# A nanobody against the aromatic and acidic surface of translation initiation factor 1A

Translation initiation factor 1A from Nitrosarchaeum koreense MY1 posed a problem of mixed chemistry. Hydrophobic side chains on its strands and helix lay beside a glutamate-rich N-terminal loop, so a binder had to cover a greasy surface while accommodating the charges next to it. All structures and outcomes described here were computed, and none was measured in an experiment.

Target sequence: MPEEGEMFGRVLKMLGGENVMVKCTDGVTRRGRIRGKLKRRVWIRDNDIVIIAPWDFNEAERGDIVWRFTLPQVEWLKDNNHIAKDF

Starting nanobody: QVQLVESGGGLVQAGDSLRLSCAASGLISSILAEGWFRQAPGREREFVASIIIIIGRTYGTDSVKGRFAISRDNAKNTMYLQMNSLKPEDTAVYYCAASEYLNIRKRVDYWGQGTQVTVSS

In silico complex, binder last:
Amino acid sequence: MPEEGEMFGRVLKMLGGENVMVKCTDGVTRRGRIRGKLKRRVWIRDNDIVIIAPWDFNEAERGDIVWRFTLPQVEWLKDNNHIAKDF
Amino acid sequence: QVQLVESGGGLVQAGDSLRLSCAASGLISSILAEGWFRQAPGREREFVASIIIIIGRTYGTDSVKGRFAISRDNAKNTMYLQMNSLKPEDTAVYYCAASEYLNIRKRVDYWGQGTQVTVSS
């Protein structure tokens, strides 16, 4: 089931163990878990823009990383005001 | 403004397939998500399926999983709902929807006029 509350975030740093620290567009910093299928398709690095799905339990602190945007995709998001240009 | 026009509805028999289309026009870059909702007589409009336009990630309600598939042709700004193994309970007016938010279930900003799908036994 897709998680209610999916939002954009920026990876602040890798935490190890398939976990990242993510600054989310609601202003909250969360620990994001990289799912196995996404891990196999892309490498997530500092400053990547992602979609994070907060967990049902402890939603203010934890979430799953569901997508990593390419640089052209990030440019499109900023150009069309879906995320702030300085995000 | 974004305008949405549905097509492809009709009368079919149980077990049949049908493909709905939704053509979007206007300020398309303002929307992040599109989707399908449906409303049977005397019931509330309910979520069926959605897609995040820029990345193609899709979602669907449990009652249609495995039978319905949503897709989008971004070059034509047209969204599709492929409906397979149709059942009489799928009978409803199907509405195309668009949102400026990632999660269309939280907020729909634009609706189409709807297209009738009737599935006879």
């Amino acid at each position: 089931m897709p998680e209610e509350g999916e939002m954009f975030g920026r990876v602040l740093k890798m935490l190890g163990g398939e976990n990242v620290m993510v600054k989310c567009t609601d202003g909250v910093t969360r620990r994001g878990r990289i799912r196995g299928k996404l891990k196999r398709r892309v490498w997530i690095r500092d400053n990547d823009i992602v979609i994070i799905a907060p967990w049902d339990f402890n939603e203010a602190e934890r979430g799953d990383i569901v997508w990593r945007f390419t640089l052209p995709q990030v440019e499109w998001l900023k150009d069309n005001n879906h995320i702030a240009k300085d995000f | 403004q974004v305008q949405l026009v549905e097509s492809g509805g009709g009368l079919v028999q149980a077990g049949d397939s049908l493909r709905l289309s939704c053509a979007a026009s206007g300020l398309i870059s303002s929307i992040l998500a599109e989707g399908w909702f449906r409303q049977a007589p005397g019931r509330e409009r309910e979520f069926v399926a959605s897609i995040i336009i820029i990345i193609g990630r899709t979602y669907g309600t449990d009652s249609v999983k495995g039978r319905f598939a949503i897709s989008r042709d971004n070059a034509k700004n047209t969204m599709y709902l492929q409906m397979n193994s149709l059942k009489p309970e799928d009978t409803a007016v199907y509405y195309c929807a668009a949102s400026e938010y990632l999660n269309i279930r939280k907020r729909v900003d634009y609706w189409g006029q709807g297209t009738q799908v009737t599935v006879s036994s």

Residues are numbered sequentially along each chain, without an antibody numbering scheme. Every substitution was in the binder, and each mutant was built on and compared with the template, the best design up to that point.

## CDR2 at the target's aromatic patch

The first mutant combined I55M in CDR2 with N103L in CDR3. I55 had packed against target W67 and F69, while N103 only grazed target E3, E4 and G5. The pair was predicted to weaken binding, and no reliable pose emerged. Flexible methionine may have fitted the rings less snugly, but leucine near the acidic loop could also have been responsible.

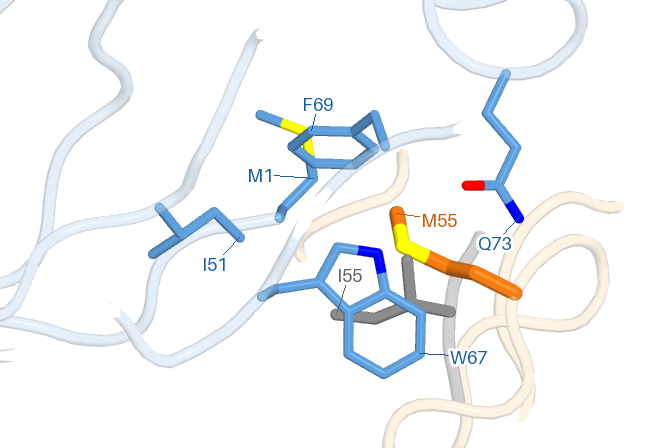
I55M near target W67 and F69, with the old side chain gray, the new one orange and target residues blue. These views use one predicted model apiece and draw its polar contacts as dashes; some don't hold up in repeat predictions, and the text doesn't count them.

I55W put a large aromatic side chain where isoleucine had met target W67 and F69. Predicted affinity fell, and the binder could not be placed with confidence. Aromatic rings often pack well together, but the indole was probably too bulky here.

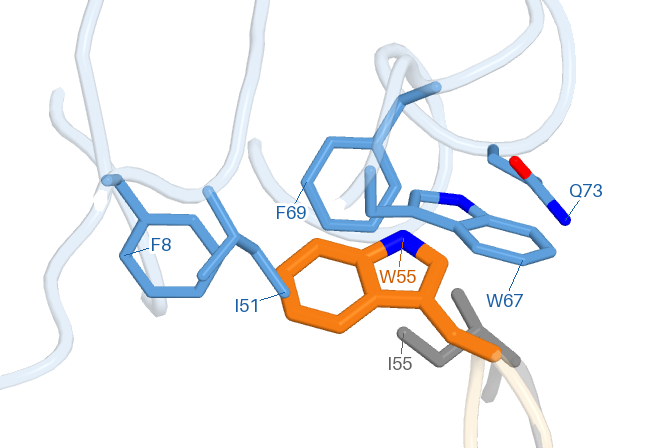
I55W with target F8, I51, W67 and F69.

I55V shortened the side chain facing the same rings by one carbon. The modelled interface deteriorated, leaving the pose uncertain. Valine kept the β-branch, so isoleucine's extra reach seemed to matter.

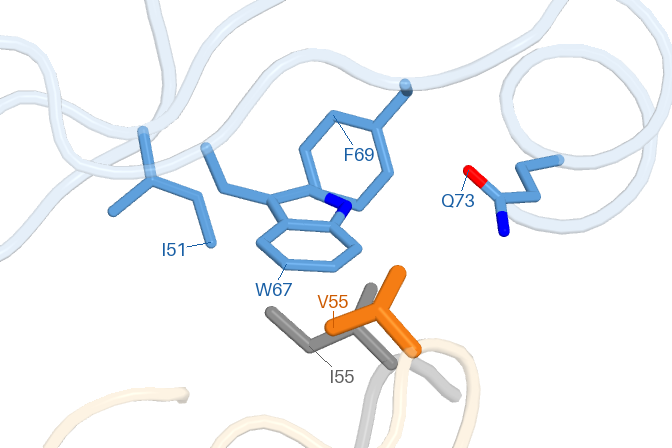
I55V beside target I51, W67 and F69.

## Along the target's strands and E6

L102I and K106S were made together in CDR3. L102 had rested on target M7, F8 and I51, whereas K106 had no steady partner. This mutant was expected to reduce affinity and gave no dependable complex. Moving the branch toward the backbone may have spoiled the packing at 102, though losing a positive charge near an acidic surface was another possible cause.

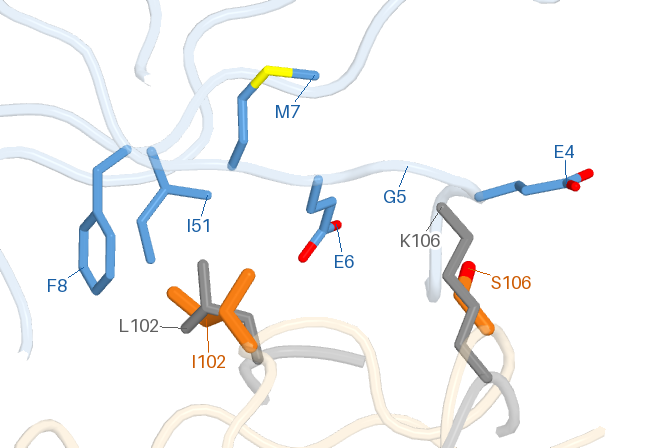
L102I and K106S, with target E6, M7, F8 and I51 among the residues drawn.

Another mutant paired L32R in CDR1 with R57G in CDR2. L32 had packed on target F8 and H82, and R57 had formed a salt bridge with target E6 while lying against V66. The combination was predicted to diminish binding, with no trustworthy pose. Either substitution could have accounted for this, since one put a charge into a hydrophobic contact and the other deleted an ion pair.

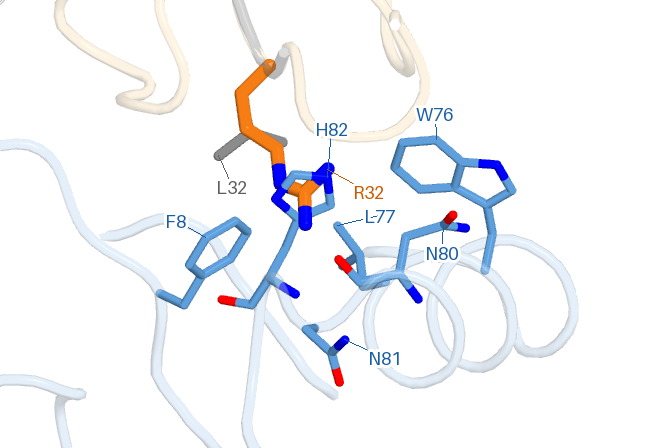
L32R near target F8, L77 and H82.

I52V trimmed a CDR2 residue that had only brushed target E6 and I51. Predicted affinity dropped, and the binding orientation became uncertain. Such faint contacts did not explain the loss; I52 may have helped to shape its own loop.

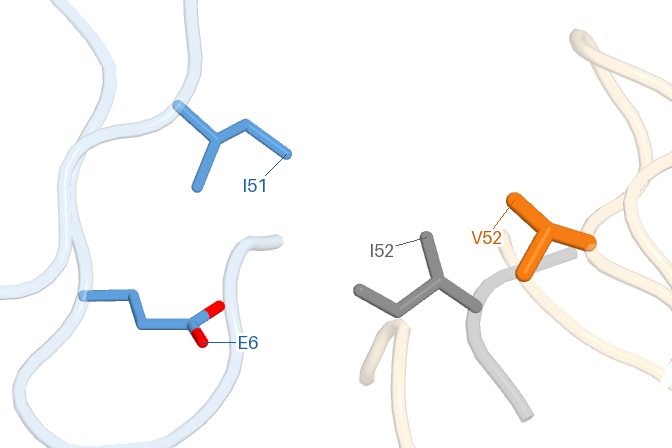
I52V with target E6 and I51.

S29P in CDR1 was tested with R57K. S29 had packed on and hydrogen-bonded to target N80, with a backbone hydrogen bond to target H82, and R57 had engaged target E6 and V66. The modelled interface deteriorated, and no convincing pose was found. With both polar sites altered at once, their effects could not be separated.

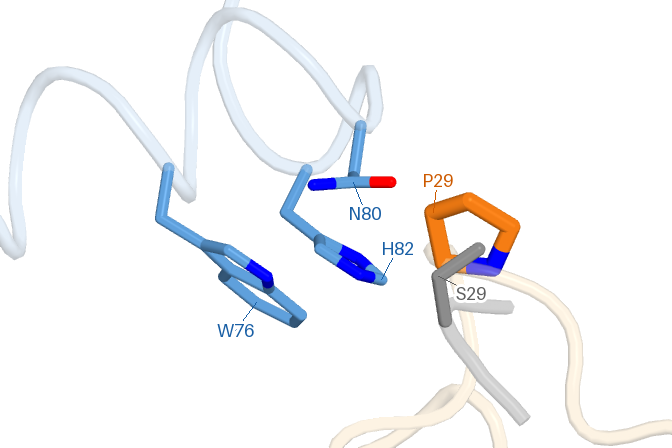
S29P near target W76, N80 and H82.

R57K alone kept a positive charge at the position that had paired with target E6 and touched V66. It was predicted to weaken binding, and the complex was poorly defined. Charge was apparently not enough: arginine's longer reach and flat guanidinium group probably let it bridge to the carboxylate and pack at the same time.

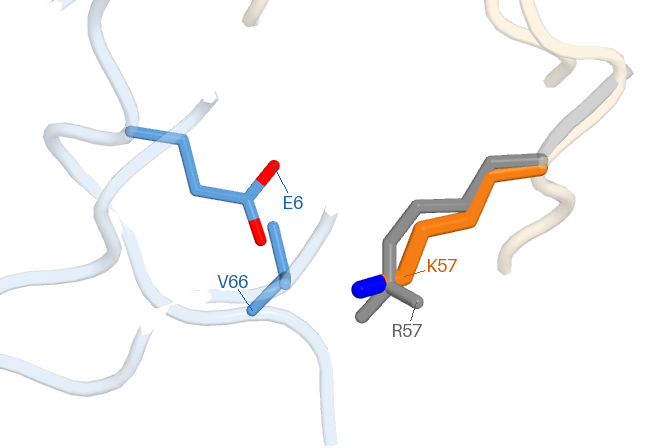
R57K beside target E6 and V66.

## From the helix to the N-terminal loop

S29R and Y59V changed both flanks of the site. S29 had bonded to target N80 and H82, while Y59 in CDR2 had packed on target P2 and E6 and hydrogen-bonded to E6. Predicted affinity stayed about the same, and the template was retained. R29 still packed on N80 and kept the backbone bond to H82, while V59 touched target E3. The lost side-chain hydrogen bonds were either dispensable or offset by other effects.

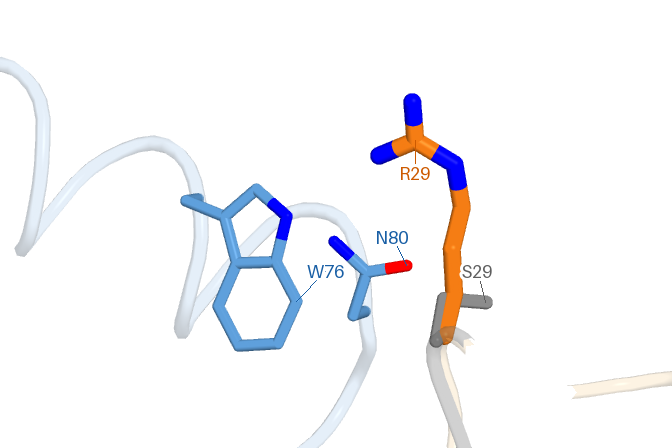
S29R with target W76 and N80.

I55T introduced a hydroxyl group at the position that packed on target W67 and F69. It was expected to reduce affinity, and no pose could be trusted. Threonine is both shorter and more polar than isoleucine. Together with the valine and tryptophan results, this suggested a site demanding a nonpolar side chain of closely matched size.

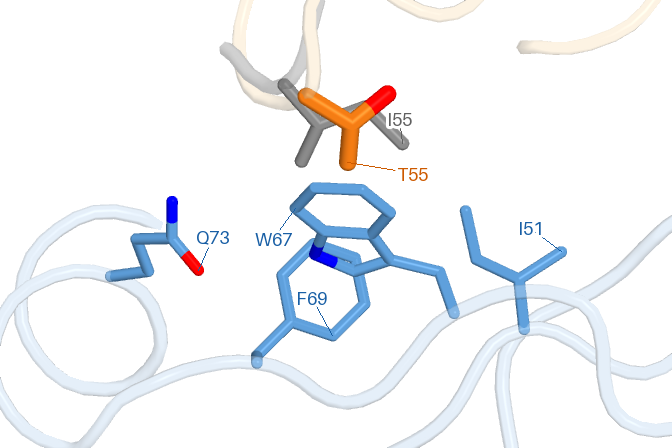
I55T among target I51, W67, F69 and Q73.

S29P was then made by itself, replacing the serine that bonded to target N80 and H82. Predicted affinity fell, with the binder's placement left unresolved. Proline lacks an amide hydrogen and restricts the backbone, so it may have disrupted the main-chain bond to H82 that both serine and arginine had supported.

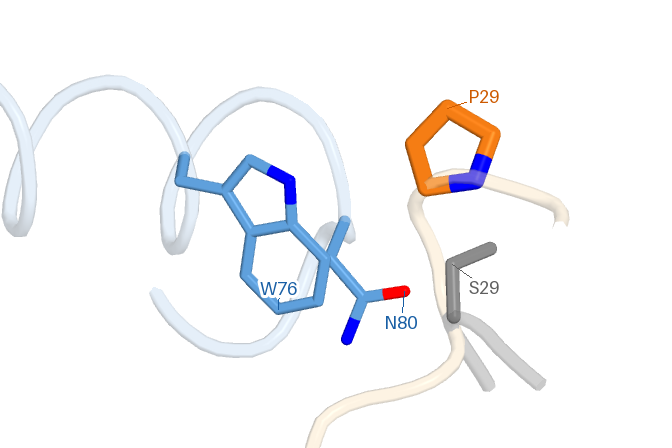
S29P next to target W76 and N80.

Y59V returned alongside L102F. Y59 had contacted target P2 and E6, and L102 had covered target M7, F8 and I51. The mutant was predicted to diminish binding and yielded no reliable pose. Because Y59V had been tolerated alongside S29R, crowding by phenylalanine seemed the likelier cause, although it was not tested alone.

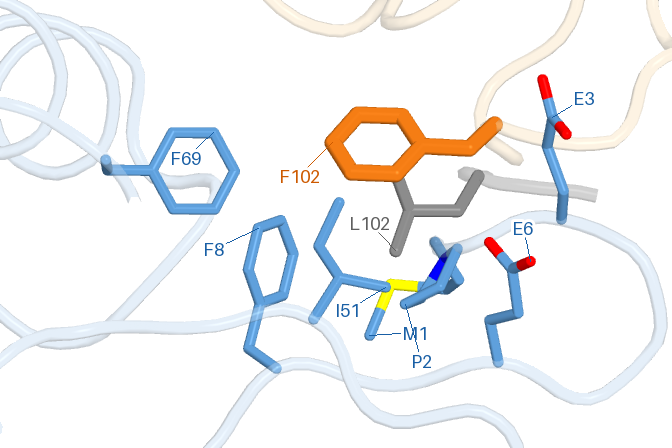
L102F with target E6, F8, I51 and F69 among its neighbours.

## CDR3 and the rim of the site

E100K reversed the charge of a CDR3 residue that had made no steady contact with the target. It was predicted to strengthen binding greatly, and this mutant became the template. K100 only grazed target H82, so direct contacts did not explain the gain. Replacing an acid with a base may have eased long-range repulsion from the target's glutamates, or changed how CDR3 sat.

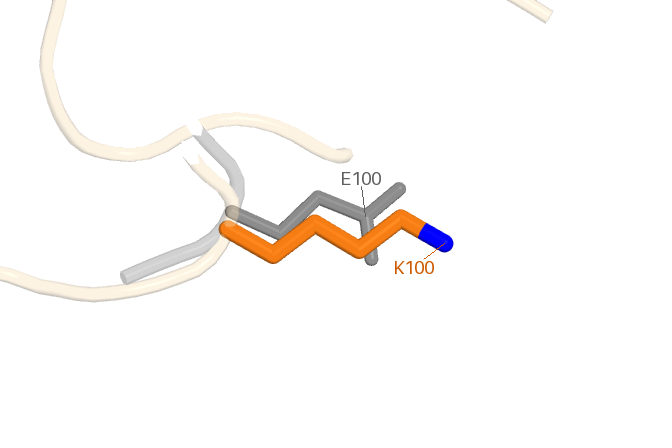
E100K, with no target residue close enough to be drawn.

On that template, S29N was combined with I53T in CDR2. S29 had hydrogen-bonded to target N80 and, through its backbone, to H82; I53 had no steady target contact. The modelled interface improved, and both substitutions were carried forward. N29 packed on target W76 and N80 and preserved the backbone bond, while T53 still had no steady partner. The added packing was a plausible reason, but an indirect effect of T53 could not be excluded.

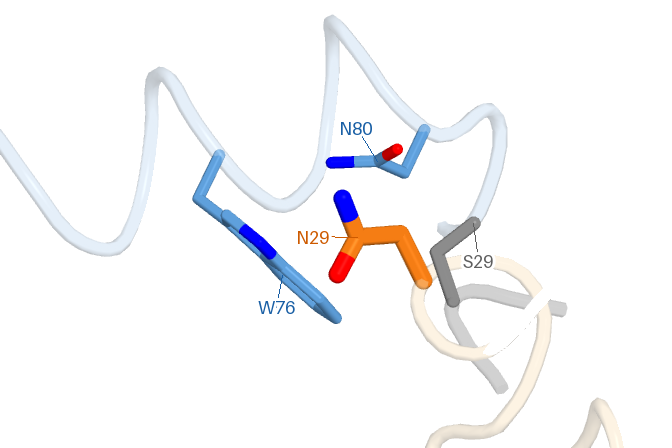
S29N beside target W76 and N80.

I54L in CDR2 came with N103V. I54 had packed on Q73, W76 and L77 of the target's helix. In this template, N103 packed on target E4 and hydrogen-bonded to the backbone of E3 and E4. The pair was predicted to boost binding and formed the new template.

L54 kept the helix contacts and also reached target F69, perhaps because leucine branches farther from the backbone. V103 gave up the hydrogen bonds but packed on target E4 and E6, and binder R105 gained contact with target M1. Broader packing probably helped, though neither substitution could be credited alone.

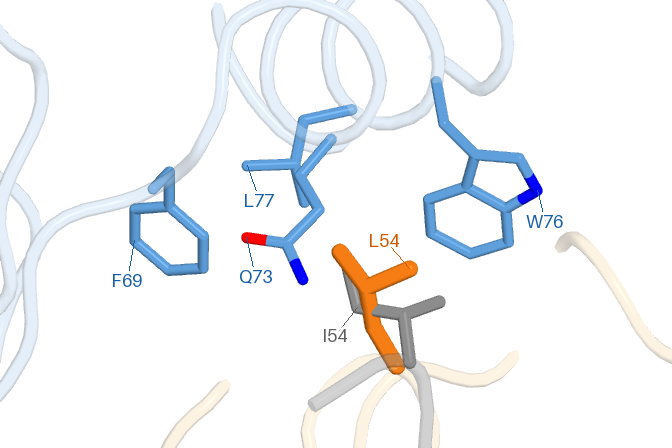
I54L with target F69, Q73, W76 and L77.

Y59W and V103Y enlarged the side chains facing the N-terminal loop. Y59 had packed on target E3 and E6 and hydrogen-bonded to E6, while V103 had packed on target E4 and E6. Predicted affinity fell. W59 instead packed on target M1 and P2 and bonded to the M1 backbone, and Y103 lay against E3 and E4. Both lost E6, as did binder L102, suggesting that the larger rings had rearranged the loop at the expense of that glutamate.

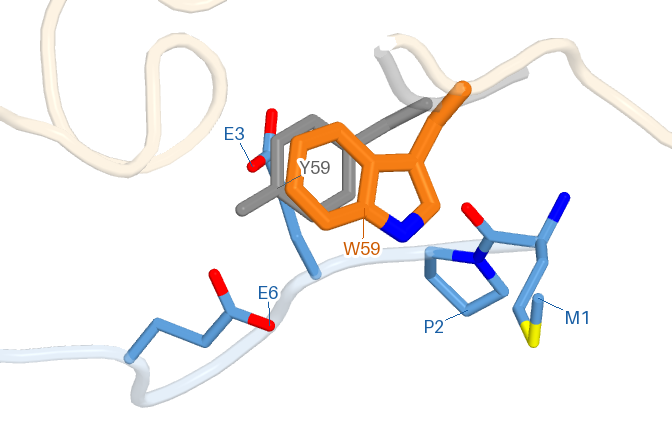
Y59W near target M1, P2, E3 and E6.

S30D in CDR1 was paired with L102I. S30 had made only a glancing contact with target H82, whereas L102 packed on target E6, M7, F8 and I51. The mutant was expected to reduce affinity sharply, and no credible pose remained. Isoleucine may again have fitted poorly, and the added negative charge may have worked against the acidic surface, but neither effect was isolated.

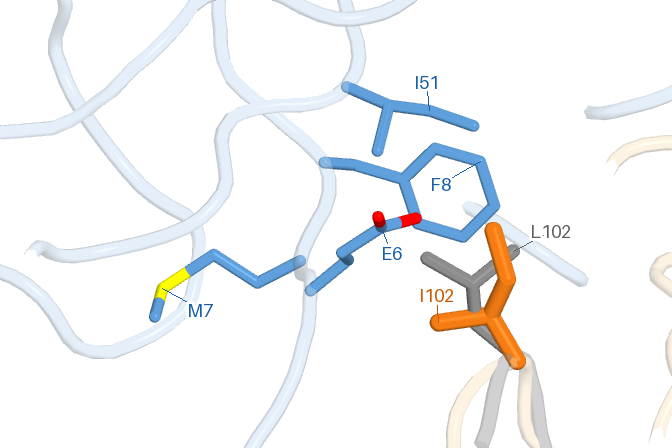
L102I with target E6, M7, F8 and I51.

## The assembled interface

The best design carried S29N, I53T, I54L, E100K and N103V. Its interface was modelled with confidence, and its predicted affinity was far above that of the starting nanobody.

Final nanobody: QVQLVESGGGLVQAGDSLRLSCAASGLINSILAEGWFRQAPGREREFVASIITLIGRTYGTDSVKGRFAISRDNAKNTMYLQMNSLKPEDTAVYYCAASKYLVIRKRVDYWGQGTQVTVSS

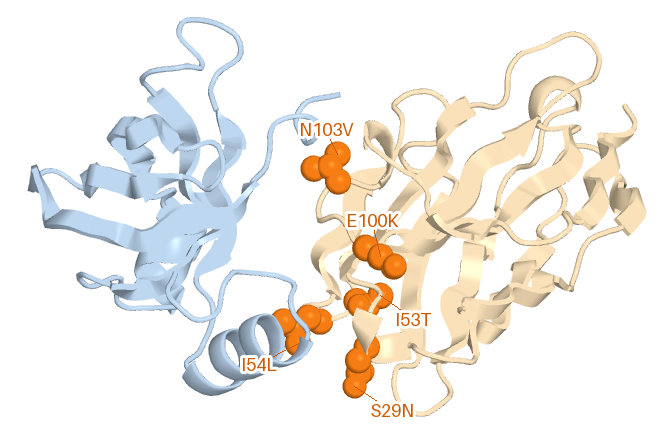
The final complex, with the target pale blue, the binder pale orange and the side chains that differ from the start as orange spheres.

The predictions favored closely fitted aliphatic side chains over the hydrophobic surface: binder I55 on target W67 and F69, L54 on F69 and the helix, L102 on M7, F8 and I51, and L32 on F8 and H82. Binder I52 was best left intact despite its faint contacts.

At the acidic loop, they favored binder R57 paired with target E6, despite its proximity to target R35. Binder Y59 and the compact V103 also held E6, and R105 formed a salt bridge with target E4. Lysine was clearly preferred to glutamate at binder position 100. At the other flank, the best design had N29 against target W76 and N80, with its backbone bonded to H82.

The predictions argued against proline at binder position 29, lysine at 57, and smaller, more polar or much larger residues at 55. With less certainty, since these came only in pairs, they also disfavored replacing L32 or L102, adding an acid at 30, and placing larger rings at 59 and 103.